Engineer: How does a binder cover an exposed loop, with its hydrophobic side chains and bare glycine backbone, while satisfying the charged helices beside it? That is the problem posed by this Tyr recombinase domain-containing protein from Cyanophyceae.

The target sequence: MRTIGQASVLSESDWKKLESVANQKHRLLWAILRFTAARITETLELRIKDVYKDVSRKIPLDEIVFRQETRKGKDKNHTVPICSELRLRLKDYSPLSNPDDYLFPGIEGRLSYEAALVYLKKSAERVGLDDKKIVTHCGRRSCITELARHGTDLRTIQAVSGHASIANLQRYIEIDPERTKNALETIFA

The starting minibinder: MPKFKDELERLAYLARQRGDTDAAVRLFAARFRKANGREPNDDDWEYIRLLAAFRLRKAKEAQQ

The predicted pose of the binder on its target:
């Protein structure tokens, strides 16, 4: 099994290291990126009501909602099921109580992209990951790569990632002769 | 010496023109309070300080 380049894909151990030094806000931010393949810009625009059914009781929705108006060039909302790992982190977060507030508050309403990026790089340095290319897209790339590595079909990956075209997913696909053989054996055994 | 209409304008001048980090932090804390209707908690203060340092570094780089 081969992986896409180390600079863009982080291991489970790498993610645990990053989370170990993060505050609750950034820990959730990275979890959303990693567990939904979201882009950083869409994630920073999330409001509490896009993620929580009942924020006072910390009850998440079944799916996270990336609103159409925050998605450049898109005409529909994008939703991603909230997996168990993300649900745990949503229950640990203490957001503001107003559903219309940003999930990640900052000086202009929401957490700034610049601060998110700098915090991520500082955290990577603190845990010895500064020799990797740690950028805001690492979560999205890691999620898509893991889905592809586990044999998830491209239409399902597209549904999670929100890519407009399946062609843009080709770089995550590695041809493995053994997987090809196993697929035929599964169907025609 | 510039005249300022209020404290926020003075802080912005000190931060931008003098590279005064404390002024930038105070300015951003005031903006946070206005945007969110509450005091910054510890995570918010970490964000504010990090953003202030980043913005002053970018301003210095623009001066070449």
């Amino acid at each position: 099994m081969r992986t896409i380049g180390q600079a863009s894909v982080l291991s489970e151990s790498d993610w645990k290291k990053l989370e170990s030094v993060a505050n609750q806000k950034h820990r959730l931010l990275w979890a959303i990126l990693r567990f939904t393949a979201a882009r950083i810009t869409e994630t920073l625009e999330l409001r509490i009501k896009d993620v929580y059914k009942d924020v006072s009781r910390k009850i998440p929705l079944d799916e996270i909602v990336f609103r159409q108006e925050t998605r450049k060039g898109k005409d529909k909302n994008h939703t991603v099921p909230i997996c168990s790992e993300l649900r745990l982190r949503l229950k640990d977060y203490s957001p503001l109580s107003n559903p219309d507030d940003y999930l990640f508050p900052g000086i202009e309403g929401r957490l700034s992209y610049e601060a998110a990026l700098v915090y991520l790089k500082k955290s990577a340095e603190r845990v010895g990951l500064d020799d990797k290319k740690i950028v805001t897209h690492c979560g999205r790339r890691s999620c898509i790569t893991e889905l592809a590595r586990h044999g998830t079909d491209l239409r399902t990956i597209q549904a999670v990632s929100g890519h407009a075209s399946i062609a843009n997913l080709q770089r995550y696909i590695e041809i493995d002769p053994e997987r090809t053989k196993n697929a035929l054996e599964t169907i025609f055994a | 010496m510039p005249k300022f209409k209020d404290e926020l304008e003075r802080l912005a001048y000190l931060a931008r023109q003098r590279g005064d980090t404390d002024a930038a932090v105070r300015l951003f804390a005031a903006r946070f309070r206005k945007a969110n209707g509450r005091e910054p908690n510890d995570d918010d203060w970490e964000y504010i300080r990090l953003l202030a340092a980043f913005r002053l570094r970018k301003a210095k780089e623009a001066q070449q």

Analyst: All structures and binding effects here are predicted; none is measured. Each step modifies the incumbent, the best design so far, and is compared with it. Residues belong to the binder unless marked as the target's.

Engineer: Take Asn36Asp+Glu46Arg+Ile48Leu. Asn36 hydrogen-bonds to target Gly106's backbone, Glu46 contacts target Asn23 and Tyr119, and Ile48 grazes target Ile107. Is predicted binding up, down or flat?

Analyst: Sharply down, with no reliable pose. The changed charges may disrupt those polar contacts.

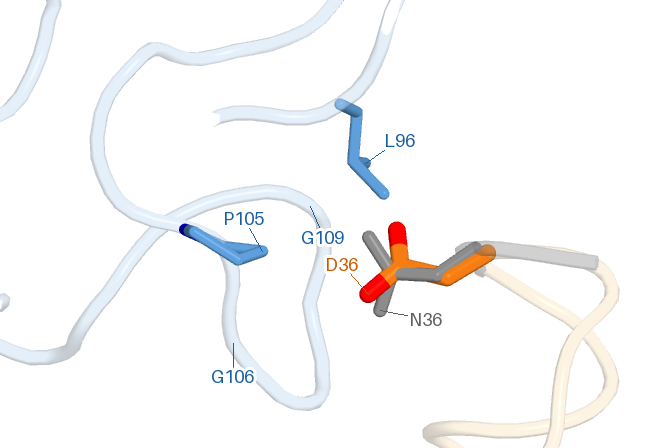
Asn36Asp overlaid on the incumbent's pose near target Gly106, with the old side chain gray, the new orange and target residues blue. Here and below, any dashes link polar atoms that lie close in one sampled model; the discussion ignores those that don't recur across predictions.

Engineer: Does Asp43Asn+Arg55Tyr outperform the incumbent? Asp43 rests against target Asn23, while Arg55 brushes target Glu108 and Glu114.

Analyst: No, it is predicted to underperform badly. No convincing complex forms, and those modest contacts don't explain why.

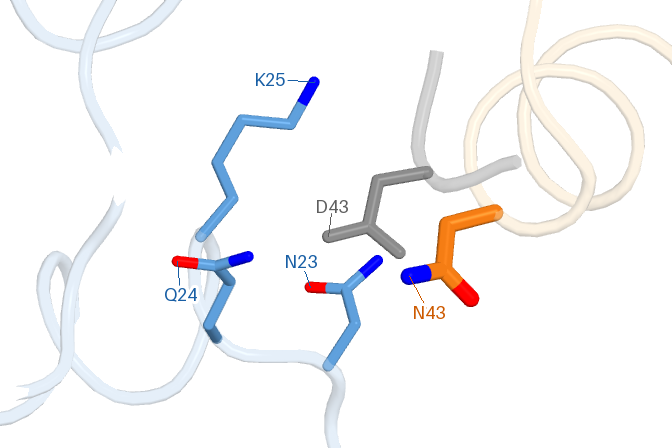
Asp43Asn beside target Asn23, Gln24 and Lys25.

Engineer: Is Phe32Arg+Ile48Gln an affinity gain? Phe32 covers target Pro105 and Gly106; Ile48 skims target Ile107.

Analyst: No, predicted affinity falls steeply and placement becomes uncertain. Polar side chains probably sacrifice packing against the loop or within the binder.

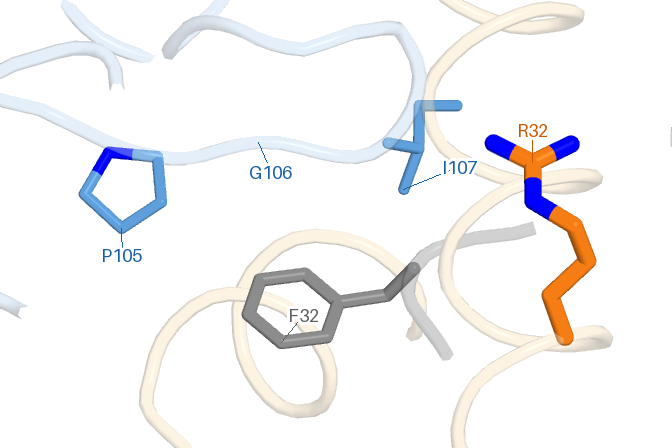
Phe32Arg overlaid on the incumbent's pose near target Pro105, Gly106 and Ile107.

Engineer: Phe28 touches target Ile107. Tyr47 contacts target Gly106, Ile107, Leu111 and Ala115, hydrogen-bonding to that isoleucine's backbone. Does Phe28Tyr+Tyr47Asp bind more poorly, as my colleague thinks?

Analyst: No, modelled binding is far stronger, and both replacements carry forward. Tyr28 keeps the old contact. Asp47 forms a salt bridge with target Lys25, hydrogen-bonds to target His26 and touches target Leu111. A carboxylate plausibly suits this basic patch, though neither replacement is tested alone.

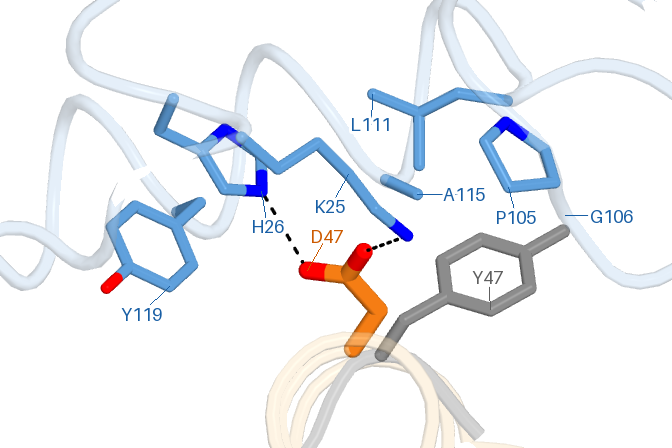
Tyr47Asp among target Lys25, His26 and Leu111.

Engineer: Does Ala35His+Asp47Leu tighten or loosen the modelled complex? Ala35 just reaches the target loop, and Asp47 has those three partners.

Analyst: It loosens it greatly. His35 meets target Glu108, and Leu47 lies against target Gly106, Ile107 and Leu111. That packing apparently cannot repay the lost polar bonds.

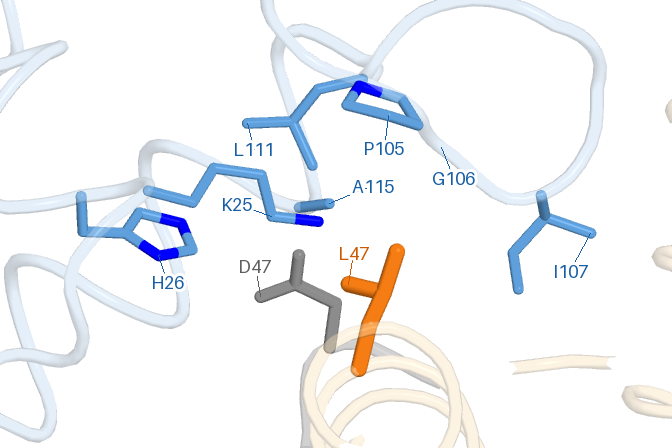
Asp47Leu near target Lys25, His26 and Ile107.

Engineer: What's the verdict on Tyr13Trp+Ala30Gly+Phe54His? Of these, only Phe54 has steady contacts, with target Glu114 and Val118.

Analyst: Indifferent: no real predicted change, so the incumbent stays. His54 keeps both contacts and adds a hydrogen bond to the glutamate, perhaps worth little in competition with water.

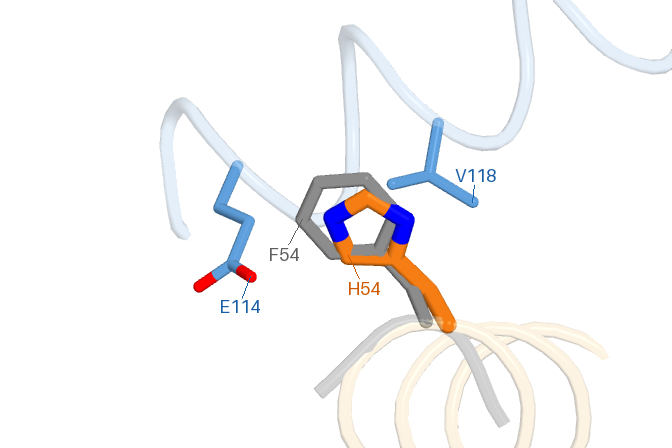
Phe54His beside target Glu114 and Val118.

Engineer: Arg31 touches target Ile107, and Phe32 now spans target Pro105 to Ile107. Up, down or flat for Arg31Tyr+Phe32Asp?

Analyst: Far down in predicted binding, without a dependable pose. Aspartate is probably a poor cover for this nonpolar surface, though Tyr31 may contribute.

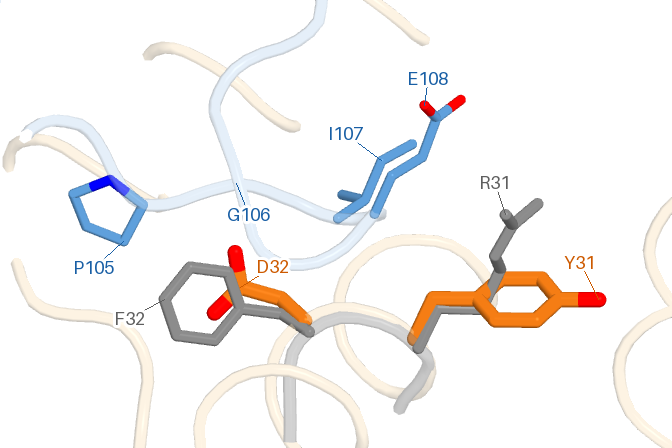
Arg31Tyr+Phe32Asp along target Pro105 to Glu108.

Engineer: Asp43 contacts target Asn23 and Gln24; Glu46 hydrogen-bonds to target Asn23 and Tyr119. Is it correct that Asp43Tyr+Glu46Tyr outperforms the incumbent?

Analyst: No, computed performance is on par, and neither is kept. Tyr43 spreads over target Asn23 to Lys25, retaining a hydrogen bond to target Gln24, while Tyr46 leans on target Tyr119. Added packing may offset lost hydrogen bonds.

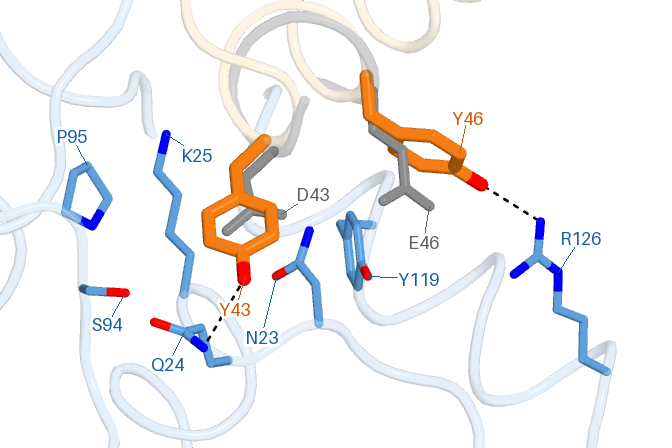
Asp43Tyr+Glu46Tyr near target Asn23, Gln24, Lys25 and Tyr119.

Engineer: Does Asn36Val+Arg38Phe+Lys58Arg gain affinity? Asn36 bonds to target Gly106's backbone, Arg38 touches target Leu96, and Lys58 pairs with target Glu114.

Analyst: No, predicted affinity drops. The binder sits differently, with Val36 on target Leu117 and Phe38 on target Lys133 and Val135. Trading polar groups for hydrophobic ones may favor this other surface.

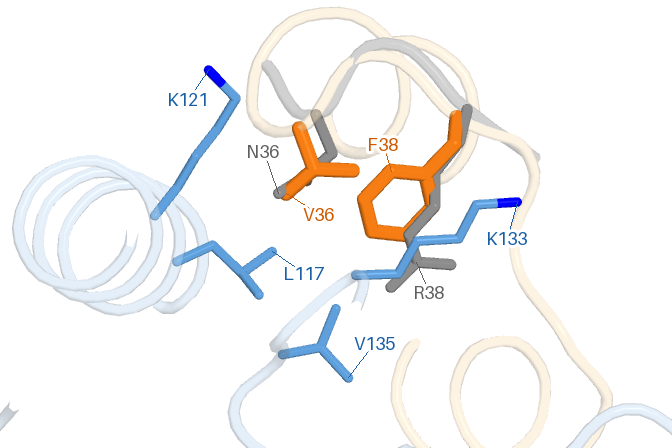
Asn36Val+Arg38Phe near target Leu117, Lys133 and Val135, with the old binder overlaid on the new pose.

Engineer: My colleague expects poorer binding from Tyr28Lys+Phe32Ser+Asp43Glu. Both rings touch target Ile107, and Asp43 meets target Asn23 and Gln24. Your opinion?

Analyst: The prediction agrees: much poorer, with no trustworthy placement. Removing both rings likely uncovers the loop.

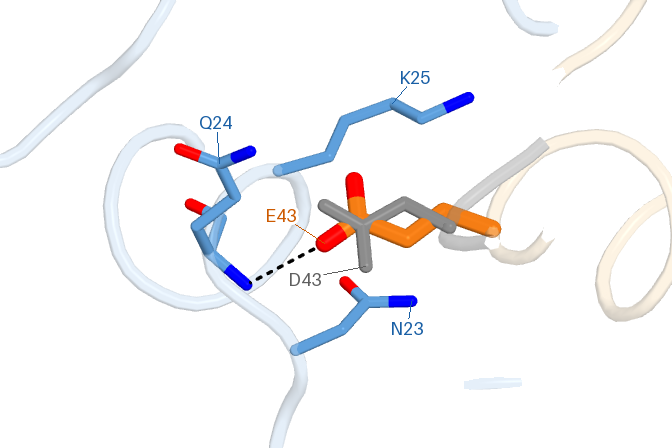
Asp43Glu beside target Asn23, Gln24 and Lys25.

Engineer: Tyr28Trp+Phe32Glu+Asp47Leu changes the same loop-facing rings, plus the partner of target Lys25 and His26. Tighter or looser?

Analyst: Much looser in the model, and the pose is unresolved. Loop packing and charge pairing probably suffer together.

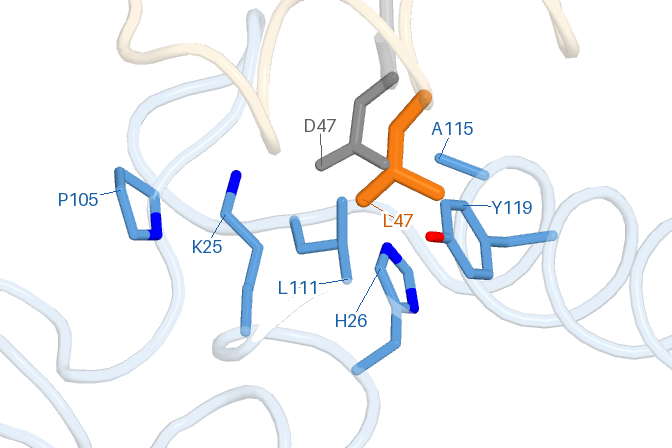
Asp47Leu overlaid on the incumbent's pose near target Lys25 and His26.

Engineer: And the verdict on Asp47Pro+Ile48Asn+Leu51Phe? Asp47 holds target Lys25 and His26, Ile48 grazes target Ile107, and Leu51 contacts target Ile107, Glu114 and Ala115.

Analyst: Unfavorable: far weaker predicted binding, with no settled arrangement. Proline may distort the binder's third helix, and phenylalanine may crowd the interface.

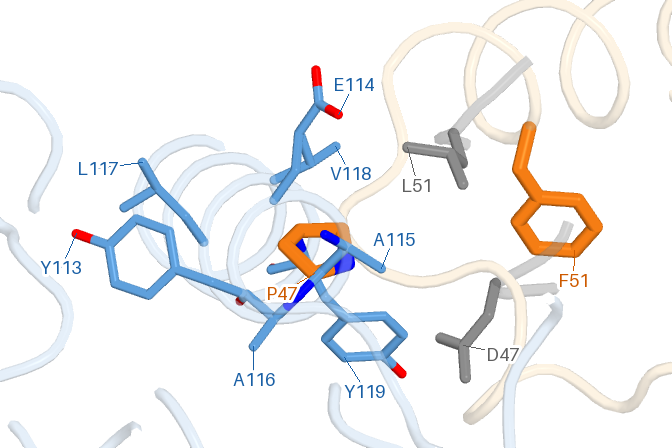
Asp47Pro+Leu51Phe overlaid on the incumbent's pose near target Glu114, Ala115 and Tyr119.

Engineer: Phe32 covers target Pro105 to Ile107, and Asn36 bonds to that backbone. Does Phe32Val+Asn36Ser send binding up, down or nowhere?

Analyst: Down, as computed. Val32 reaches only target Ile107, and Ser36 makes no lasting contact. Both seem too short for their roles.

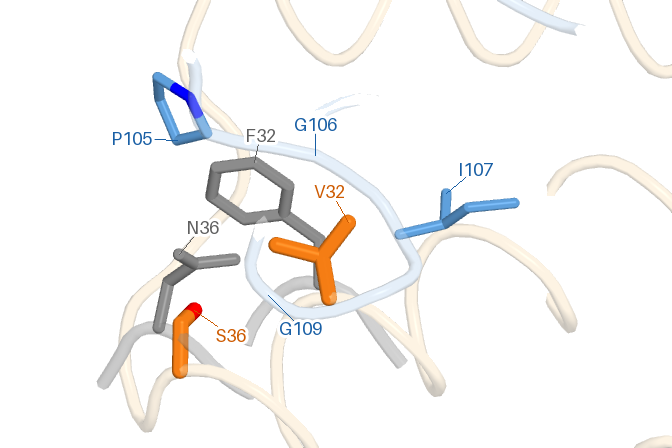
Phe32Val+Asn36Ser beside target Pro105, Gly106 and Ile107.

Engineer: Does Phe54Lys+Arg55Asn+Leu56Val outperform the incumbent? Phe54 lies against target Glu114 and Val118, Arg55 pairs with that glutamate, and Leu56 has no steady target partner.

Analyst: Yes, it is predicted to, and all three carry forward. Lys54 touches target Val118, Asn55 only brushes target Glu114, and Val56 stays unengaged. With a salt bridge lost, the contacts don't explain the gain.

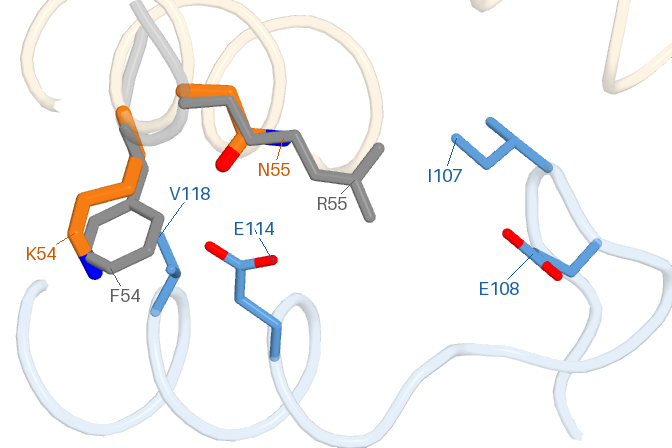
Phe54Lys+Arg55Asn near target Glu114 and Val118.

Engineer: Is Arg31Lys+Phe32Ser+Asp43Asn an affinity gain? Arg31 contacts target Ile107 and Glu108, Phe32 covers the loop, and Asp43 touches target Asn23 and Lys25.

Analyst: No, it reduces predicted affinity. Lys31 keeps only the salt bridge to target Glu108. Ser32 hydrogen-bonds to target Ile107's backbone, and Asn43 to target Asn23. These bonds apparently cannot make up for thinner loop packing and Asp44's lost salt bridge to target Lys25.

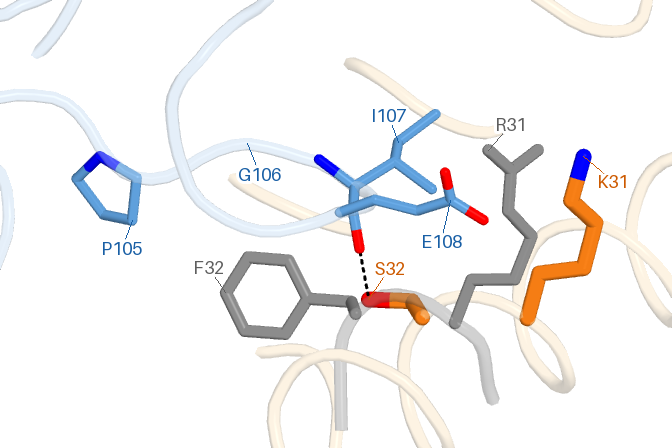
Arg31Lys+Phe32Ser along target Pro105 to Glu108.

Engineer: Arg31 engages target Ile107 and Glu108; Asp47 engages target Lys25, His26 and Leu111. Is my colleague right that Arg31Tyr+Asp47Leu binds more poorly?

Analyst: Yes, far more poorly by prediction, with no credible pose. Losing a salt bridge at each position is a likely cause.

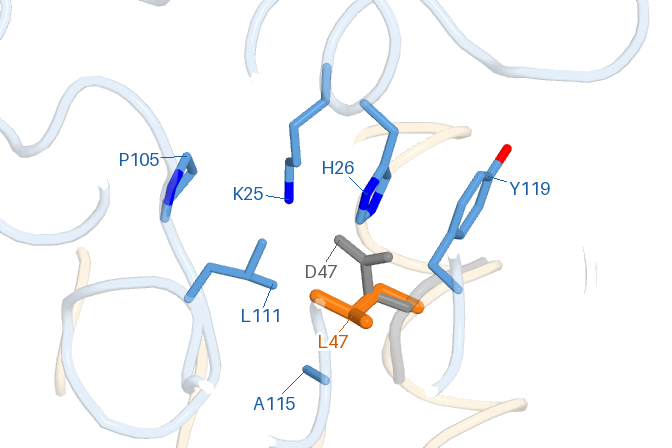
Asp47Leu overlaid on the incumbent's pose near target Lys25, His26 and Leu111.

Engineer: Does Tyr28Leu+Lys54Arg+Lys58Arg tighten or loosen the complex? The old residues contact target Ile107, Val118 and Glu114, respectively.

Analyst: Neither; modelled binding is about the same, so the incumbent stays. Leu28 and Arg54 preserve the packing. Arg58 loses the salt bridge, suggesting it is dispensable here.

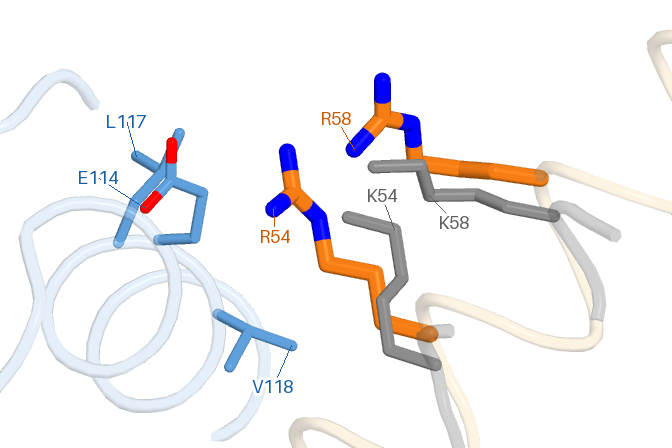
Lys54Arg+Lys58Arg near target Glu114, Leu117 and Val118.

Engineer: Which design ranks best overall?

Analyst: The one carrying Phe28Tyr+Tyr47Asp+Phe54Lys+Arg55Asn+Leu56Val, which has a confidently modelled interface and far better predicted binding than the start.

Its sequence: MPKFKDELERLAYLARQRGDTDAAVRLYAARFRKANGREPNDDDWEDIRLLAAKNVRKAKEAQQ

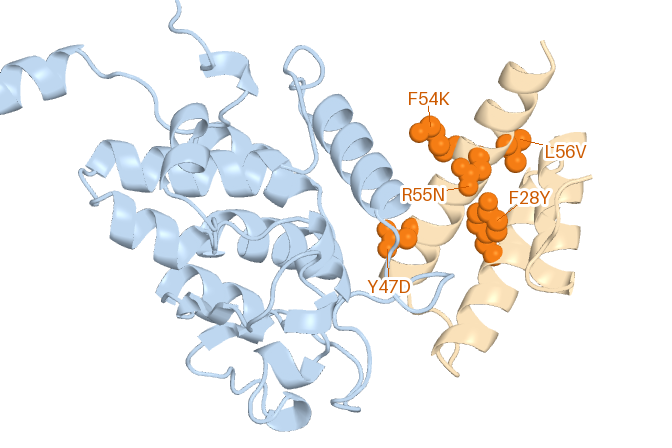
The whole final complex, target pale blue and binder pale orange, with side chains that differ from the start as orange spheres.

Engineer: So what does this target want?

Analyst: The predictions favor nonpolar cover for its loop, flanked by matching charges, although grouped replacements make each position's role an inference. Phe32 spans target Pro105 to Ile107, while Tyr28, Arg31 and Leu51 surround that isoleucine and Asn36 hydrogen-bonds to the loop backbone. A small acid at position 47 meets target Lys25 and His26, supported by Asp44, and Arg31 pairs with target Glu108.

There is latitude at position 28 for tyrosine or leucine, at 54 for lysine or arginine, and at 43 and 46 for acids or paired tyrosines. The predictions argue against small or charged residues at 32, hydrophobic residues or proline at 47, and giving up Arg31 or Asn36.